# A minibinder against an actinomycete Knr4/Smi1-like domain-containing protein

Target sequence: MDLAEFDALAEVLRQKSAASEARHGFALIEGRTATADEITDIERRMGVILPSRYKAFMRNYGGGMFGFVDLLPVIAEPGHDDLLTVNDREFPDRGFVAVAPVGTGDYWGFPVTGGRCRDEVWFRFHDAGEPEVVADDFLEFAASRGLRS

Starting binder, 94 residues: SRRERRIRRIRRKILRYAELLRFVLEDRVEDFGDEELEIKVDQAVERFLARMEAEVERLSDDDDDRAERFIFERMNVEVDRSIEEVEEIVEKLR

Backbone model:
Amino acid sequence: MDLAEFDALAEVLRQKSAASEARHGFALIEGRTATADEITDIERRMGVILPSRYKAFMRNYGGGMFGFVDLLPVIAEPGHDDLLTVNDREFPDRGFVAVAPVGTGDYWGFPVTGGRCRDEVWFRFHDAGEPEVVADDFLEFAASRGLRS
Amino acid sequence: SRRERRIRRIRRKILRYAELLRFVLEDRVEDFGDEELEIKVDQAVERFLARMEAEVERLSDDDDDRAERFIFERMNVEVDRSIEEVEEIVEKLR
Repeated sequence: MDLAEFDALAEVLRQKSAASEARHGFALIEGRTATADEITDIERRMGVILPSRYKAFMRNYGGGMFGFVDLLPVIAEPGHDDLLTVNDREFPDRGFVAVAPVGTGDYWGFPVTGGRCRDEVWFRFHDAGEPEVVADDFLEFAASRGLRS
Repeated sequence: SRRERRIRRIRRKILRYAELLRFVLEDRVEDFGDEELEIKVDQAVERFLARMEAEVERLSDDDDDRAERFIFERMNVEVDRSIEEVEEIVEKLR
């Protein structure tokens, strides 16, 4: 999925998010966007190249709640989990970069080969299960899992 | 109390999911312009809320973080179930 297609899908949720916040006090999109410099810095600190469509998403939408998914932010407020903190704890060897907790100790994220993340989004069991591809790229993942499109 | 605060957090997450579910279901029926389908959407959201409240009532007093994780997993399953229910109705109208 390209960014223009994704932006069209997400615009409807953005409008509903504003209405939800006014009506109920909670937003449906709750993210702080990352700058290009912040993304470059996190790639350097983690020692990996992140997928281009994931980076585009984080620049335009950010981490945090996005519809039905909770995405790890590139930079979080102190005392909260973020991309680096979680991956240093759970995947210190960088065989995998987690980008969203599933809620049971499992993660969605990218396998790493030669310091480069794969483009496909995978489900990674915290235990004995074999990981599974769940989307062809991060924008497809955010549309299908976050927006349920 | 701590239990009361935990239940309020869980119910707030359920309400957030119900609002997201309503948005998804409304999008699925929008092109029909059919007031009866809008009633079906409302009913599906109400069934989702009832199913999730039943899950909350079954929570053990000793389940702190596991309770919230369990409810989150159940919410995703019940969202998918609700979408299937409405999609079956829409397919029968074709």

The site combines helices and loops. Target F26, L28, M65 and F68 offer nonpolar loop surface beside exposed backbone. Target V12, L13 and K16 form a helical edge, while target G103, T104 and R148 lie on further loops. The binder meets these with helices 1 and 3.

All structures are computed, as is each verdict on whether a change strengthens, weakens or preserves binding; nothing is measured. Each trial starts from the reference, the best design so far. Residues belong to the binder unless marked as the target's.

## Helices 1 and 3 across the site

Trial 1 makes L21P and R69P. L21 grazes target F68, and R69 rests against target G103. Relative to the reference, the pair is predicted to make a far poorer binder, and it is dropped. No reliable pose emerges. Proline lacks the amide hydrogen that a helix needs, so damage to the two helices is a likelier cause than the loss of these modest contacts.

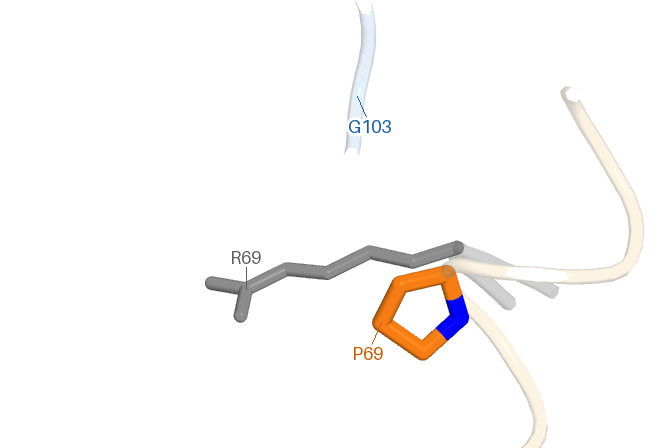
R69P near target G103, with the variant laid onto the earlier pose, the old side chain gray, the new one orange and the target blue. Dashes in these pictures mark polar contacts in a single prediction; some don't hold up in repeat predictions, and the text doesn't count them.

Trial 2 combines R16F, L21S, F23Q and E26D. R16 lies against target F26, L28 and M65 and hydrogen-bonds to the backbone of target A27, L28 and G67. L21 brushes target F68, F23 covers target V12, L13 and K16, and E26 forms a salt bridge with target K16. Binding is expected to be far looser, so the reference stays. The variant cannot be placed with confidence. Phenylalanine cannot supply arginine's hydrogen bonds, though the other changes may also contribute.

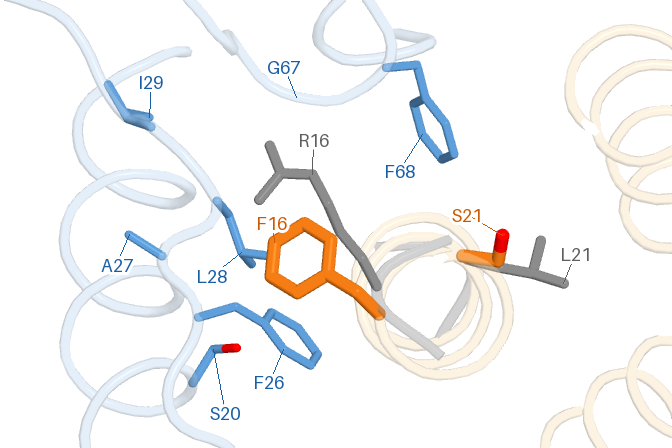
R16F and L21S laid onto the earlier pose, near target F26, A27, L28, G67 and F68.

Trial 3 makes R12Y, L15K, V24A and F72D. R12 bonds to the backbone of target G25, L15 touches target F26, V24 meets target F68 and R148, and F72 lies on target V102 and G103. The modelled hold is neither clearly firmer nor looser, and the reference is unchanged. Y12 leans on target F26 and hydrogen-bonds to target E30, and K15 still reaches target F26. A24 and D72 lose steady contact, and E19 leaves target H24. Gains and losses may roughly cancel.

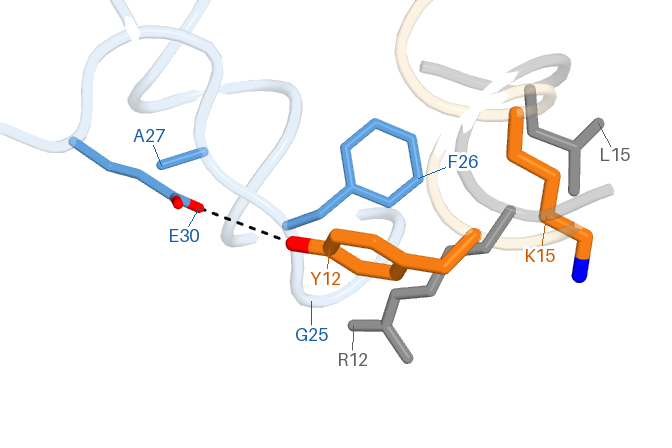
R12Y and L15K beside target G25, F26, A27 and E30.

Trial 4 brings L20K, F72Y, E73T and D80P. L20 sits against target L28, G67 and F68, and F72 against target V102 and G103. E73 touches target T104, and D80 pairs with target R148. Predicted binding gets much worse, and the set is discarded. There is no dependable pose to inspect. A charge in the nonpolar seat of L20 and a proline in helix 3 are both plausible causes.

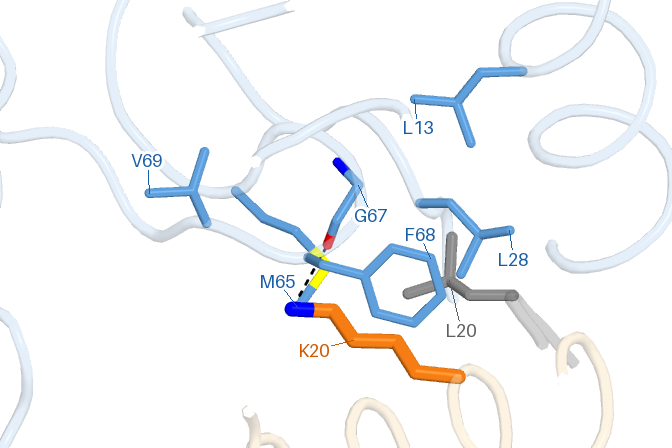
L20K with target L13, L28, M65, G67, F68 and V69.

Trial 5 makes L15V, Y17M, R69E and I83N. L15 touches target F26, R69 target G103 and I83 target R148, while Y17 lies against target F68 and bonds to its backbone. Computed engagement is comparable to that of the reference, which stays. In a shifted pose, V15 keeps target F26, M17 keeps target F68 without the hydrogen bond, E69 meets target P101 and G103, and N83 disengages. R16 loses its bonds to target L28 and G67, but K13 gains contact with target M65 and a salt bridge to target D70, which may compensate.

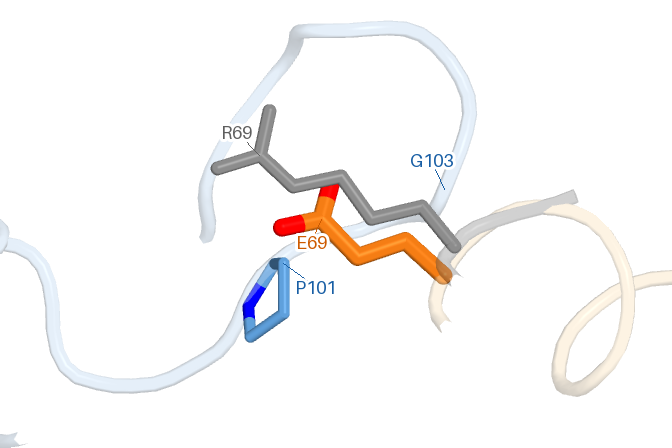
R69E near target P101 and G103, with the old binder laid onto the new pose.

Trial 6 combines L15I, R16W, L20K and R69Y. L15 touches target F26, R16 bonds to the target's loop backbone, L20 nestles by target L28, G67 and F68, and R69 meets target G103. Predicted affinity stands far below that of the reference, and nothing is kept. No convincing complex forms in the model. The result fits the earlier trials containing an aromatic at position 16 or lysine at position 20, without separating their effects.

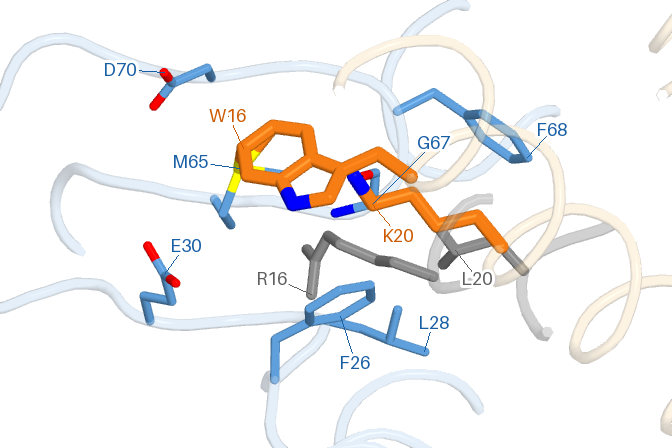
R16W and L20K among target F26, L28, M65, G67 and F68.

Trial 7 makes F23W, R69Q, V79K and D80Y. F23 covers target V12, L13 and K16, R69 touches target G103, V79 touches target F68, and D80 pairs with target R148. These changes make a far poorer binder in the prediction, so the reference stands. The pose is unresolved. Tryptophan may crowd the target helix, lysine brings charge to a nonpolar contact, and tyrosine cannot keep the salt bridge; any of these could matter.

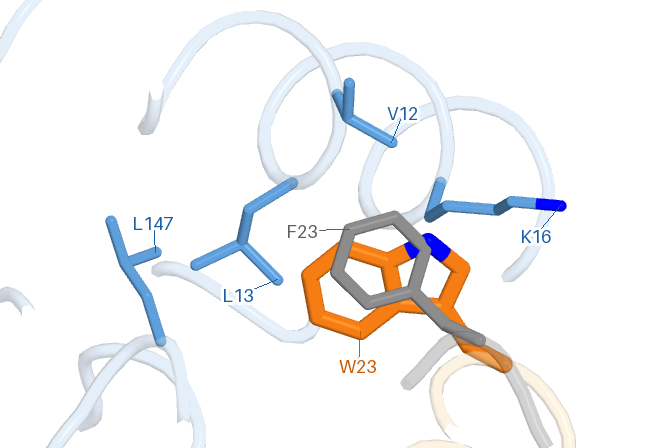
F23W beside target V12, L13, K16 and L147.

## Helix 1 and the loop around target F26

Trial 8 makes R12W and F23I. R12 hydrogen-bonds to the backbone of target G25, and F23 spans target V12, L13 and K16. Binding is expected to be far tighter, and this variant becomes the reference. W12 lies against target F26 and M65, while I23 keeps only target K16. Covering nonpolar surface with an indole plausibly pays more than a hydrogen bond that competes with water. Isoleucine may also fit the helical edge more easily, so neither change takes the credit alone.

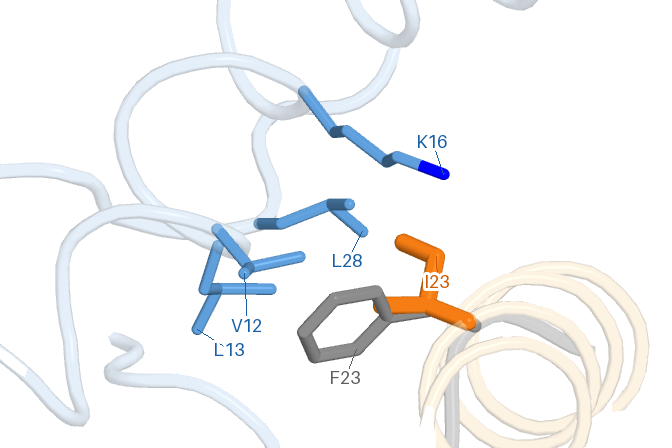
F23I beside target V12, L13, K16 and L28.

Trial 9 makes R16L and E26Y. R16 contacts target F26, L28 and M65 and bonds to the backbone of target A27, L28 and G67; E26 pairs with target K16. Judged against the reference, the modelled hold is far looser, and both changes are dropped. L16 retains the nonpolar contacts but none of the hydrogen bonds, and Y26 finds no steady partner. Packing alone seems insufficient at position 16, although the lost salt bridge clouds that reading.

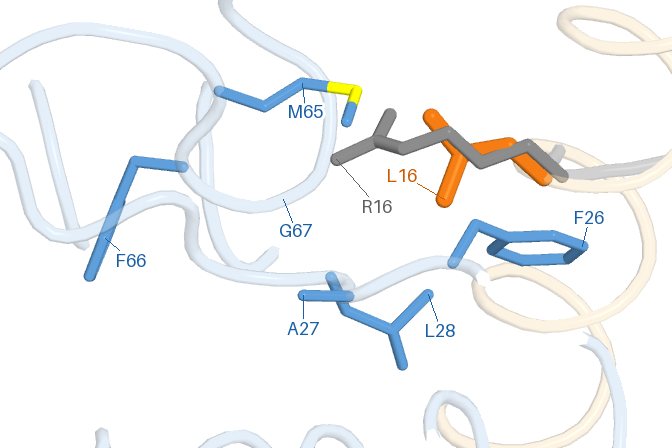
R16L with target F26, A27, L28, M65, F66 and G67.

Trial 10 makes R16K and L21M. R16 links the backbone of target A27 and L28 with that of target G67, and L21 only skims target F68. Predicted binding gets much worse, and the reference stays. M21 skims the same ring. K16 still touches target F26 and M65 but loses the backbone bonds, while K13 gains a salt bridge to target D70. With little altered at position 21, the likely explanation is that lysine keeps the charge but lacks the reach and spread of donors in arginine's guanidinium group.

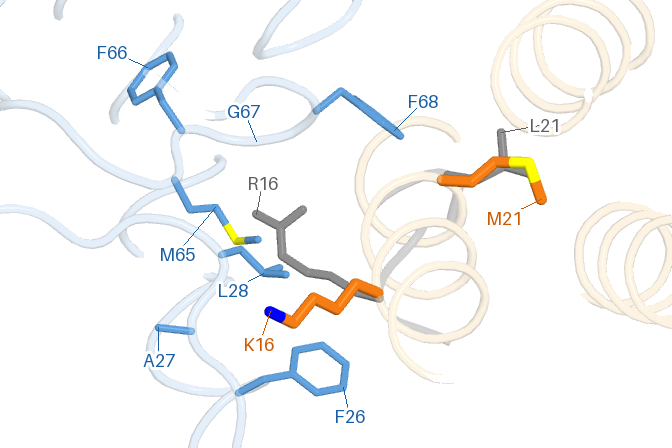
R16K and L21M near target F26, A27, L28, M65, G67 and F68.

Trial 11 makes L15A and E19V. In the current reference, L15 grazes target F26, while E19 pairs with target R23 and lies against target F26 and L28. Computed engagement improves, and both changes pass into the reference. A15 remains a glancing contact. V19 gives up the salt bridge and settles against target H24, F26 and L28. This largely nonpolar patch probably suits valine better than a carboxylate, and alanine may help by favoring the helix.

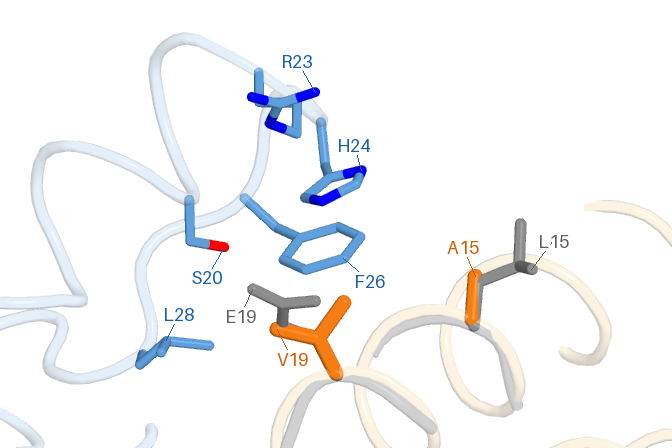
E19V and L15A beside target S20, R23, H24, F26 and L28.

## The loop backbone and the flank around target R148

Trial 12 combines R16L, Y17F, E73D and D80R. R16 bonds to the target's loop backbone, Y17 bonds to the backbone of target F68, E73 touches target T104, and D80 pairs with target R148. Predicted affinity stands far below that of the reference, and the set is dropped. L16 and F17 keep nonpolar contacts without their hydrogen bonds, and D73 still meets target T104. R80 hardly reaches target R148, which R28 and I83 also release. Lost backbone bonds and repulsion between arginines probably add up.

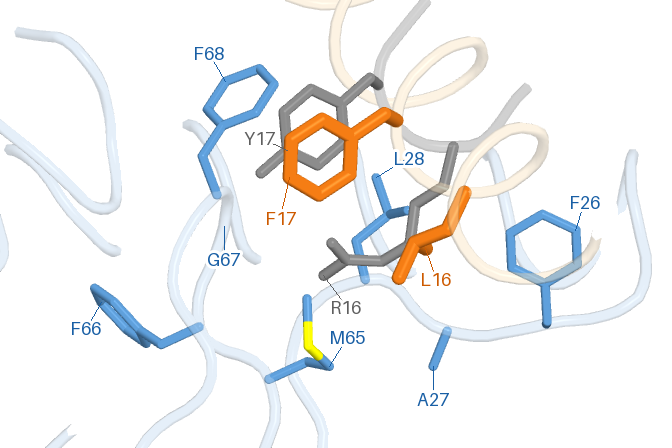
R16L and Y17F with target F26, A27, L28, M65, G67 and F68.

Trial 13 combines I10E, V24N, D27Q and N76D. I10 and D27 have no steady target contact, V24 touches target F68 and R148, and N76 hydrogen-bonds to target R148. Relative to the reference, the set is predicted to make a better binder, and all four changes are carried forward. N24 bonds to the backbone of target L147 and R148, Q27 rests on target V12, and D76 forms salt bridges with target R145 and R148. E10 stays out of contact. Better polar pairing with this basic flank is a reasonable explanation, though no change is isolated.

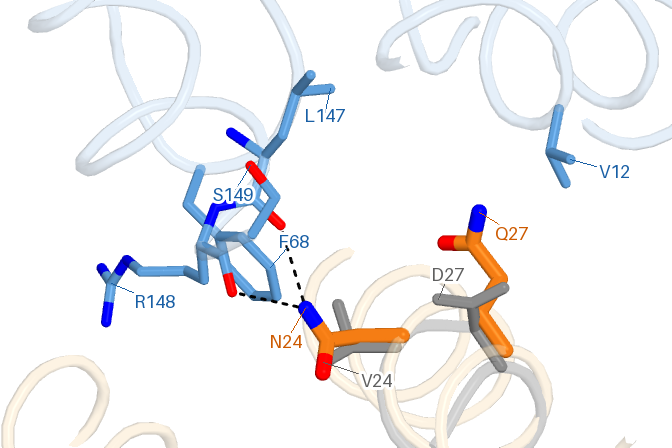
V24N and D27Q near target V12, F68, L147, R148 and S149.

Trial 14 makes R16I and Q27M. R16 touches target F26 and M65 alongside its backbone bonds, and Q27 touches target V12. Binding is expected to be looser, so the reference stays. The pose shifts: M27 spreads over target V12, L13 and K16, but I16 has no steady contact and W12 leaves target F26 and M65. The gains along the target helix apparently fall short of the losses at the loops.

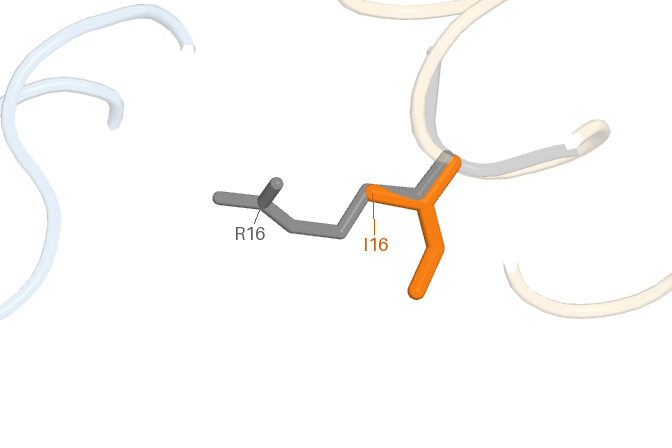
R16I in close-up, with the old binder laid onto the new pose.

Trial 15 makes R16K and R28M. R16 bonds to the backbone of target A27, L28 and G67, and R28 to that of target R148. The modelled hold is far looser than that of the reference, and neither change is kept. K16 touches target F26 and M65 without the bonds, M28 disengages, and W12 loses target M65. Giving up backbone hydrogen bonds in both regions is the probable cost.

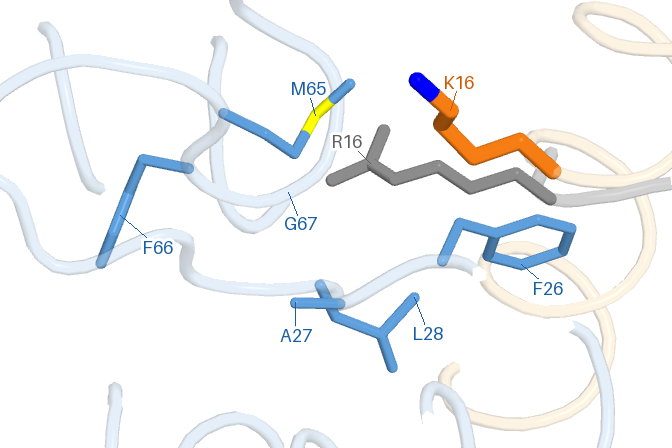
R16K with target F26, A27, L28, M65, F66 and G67.

Trial 16 makes W12L and R28E. W12 covers target F26 and M65, and R28 bonds to the backbone of target R148. Predicted binding gets much worse, and the reference is retained. L12 reaches only target F26, and E28 has no steady partner. N24 and I83 also lose target R148, while helix 3 gains contacts at target V102 and T104. Leucine may be too small to span the patch, and glutamate cannot donate a hydrogen bond as arginine does.

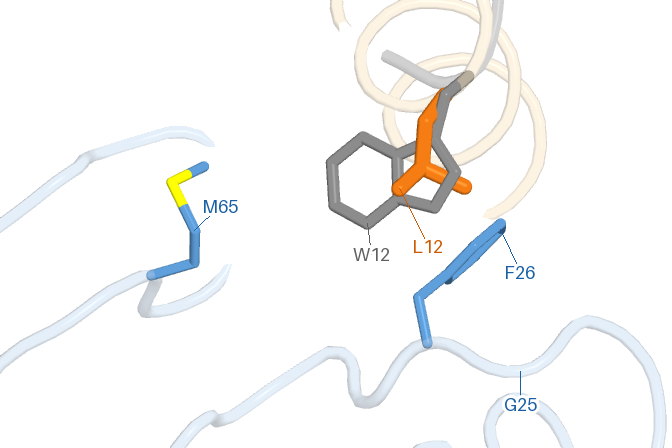
W12L beside target G25, F26 and M65.

## The whole interface

The best design comes from trial 13 and carries I10E, R12W, L15A, E19V, F23I, V24N, D27Q and N76D. It is predicted to bind far better than the start, with a confidently modelled interface.

Final sequence: SRRERRIRRERWKIARYAVLLRINLEQRVEDFGDEELEIKVDQAVERFLARMEAEVERLSDDDDDRAERFIFERMDVEVDRSIEEVEEIVEKLR

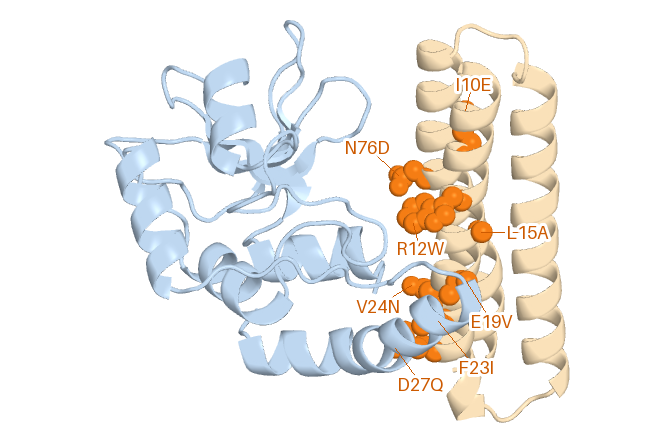
The whole final complex, with the target pale blue, the binder pale orange and side chains that differ from the start as orange spheres.

The predictions favor a helix 1 that combines hydrogen bonds to the target's backbone with nonpolar cover. Arginine at position 16 is the most consistent preference: every variant replacing it fares worse, although each also carries other changes. Around it, the favored design places a broad aromatic at position 12 over target F26 and M65, and aliphatic residues at positions 19 and 20 against target L28. Y17 and V79 meet target F68, and I23 meets target K16. Position 15 appears tolerant, with alanine sufficient.

Near target R148, the predictions favor hydrogen-bonding side chains such as N24 and R28 for the backbone, and acids at positions 76 and 80 for the target's arginines. With the caution that these changes come in groups, they argue against prolines within the helices, lysine at the nonpolar positions 20 and 79, a smaller side chain in place of W12, a positive charge at position 80, and the loss of either R16 or R28.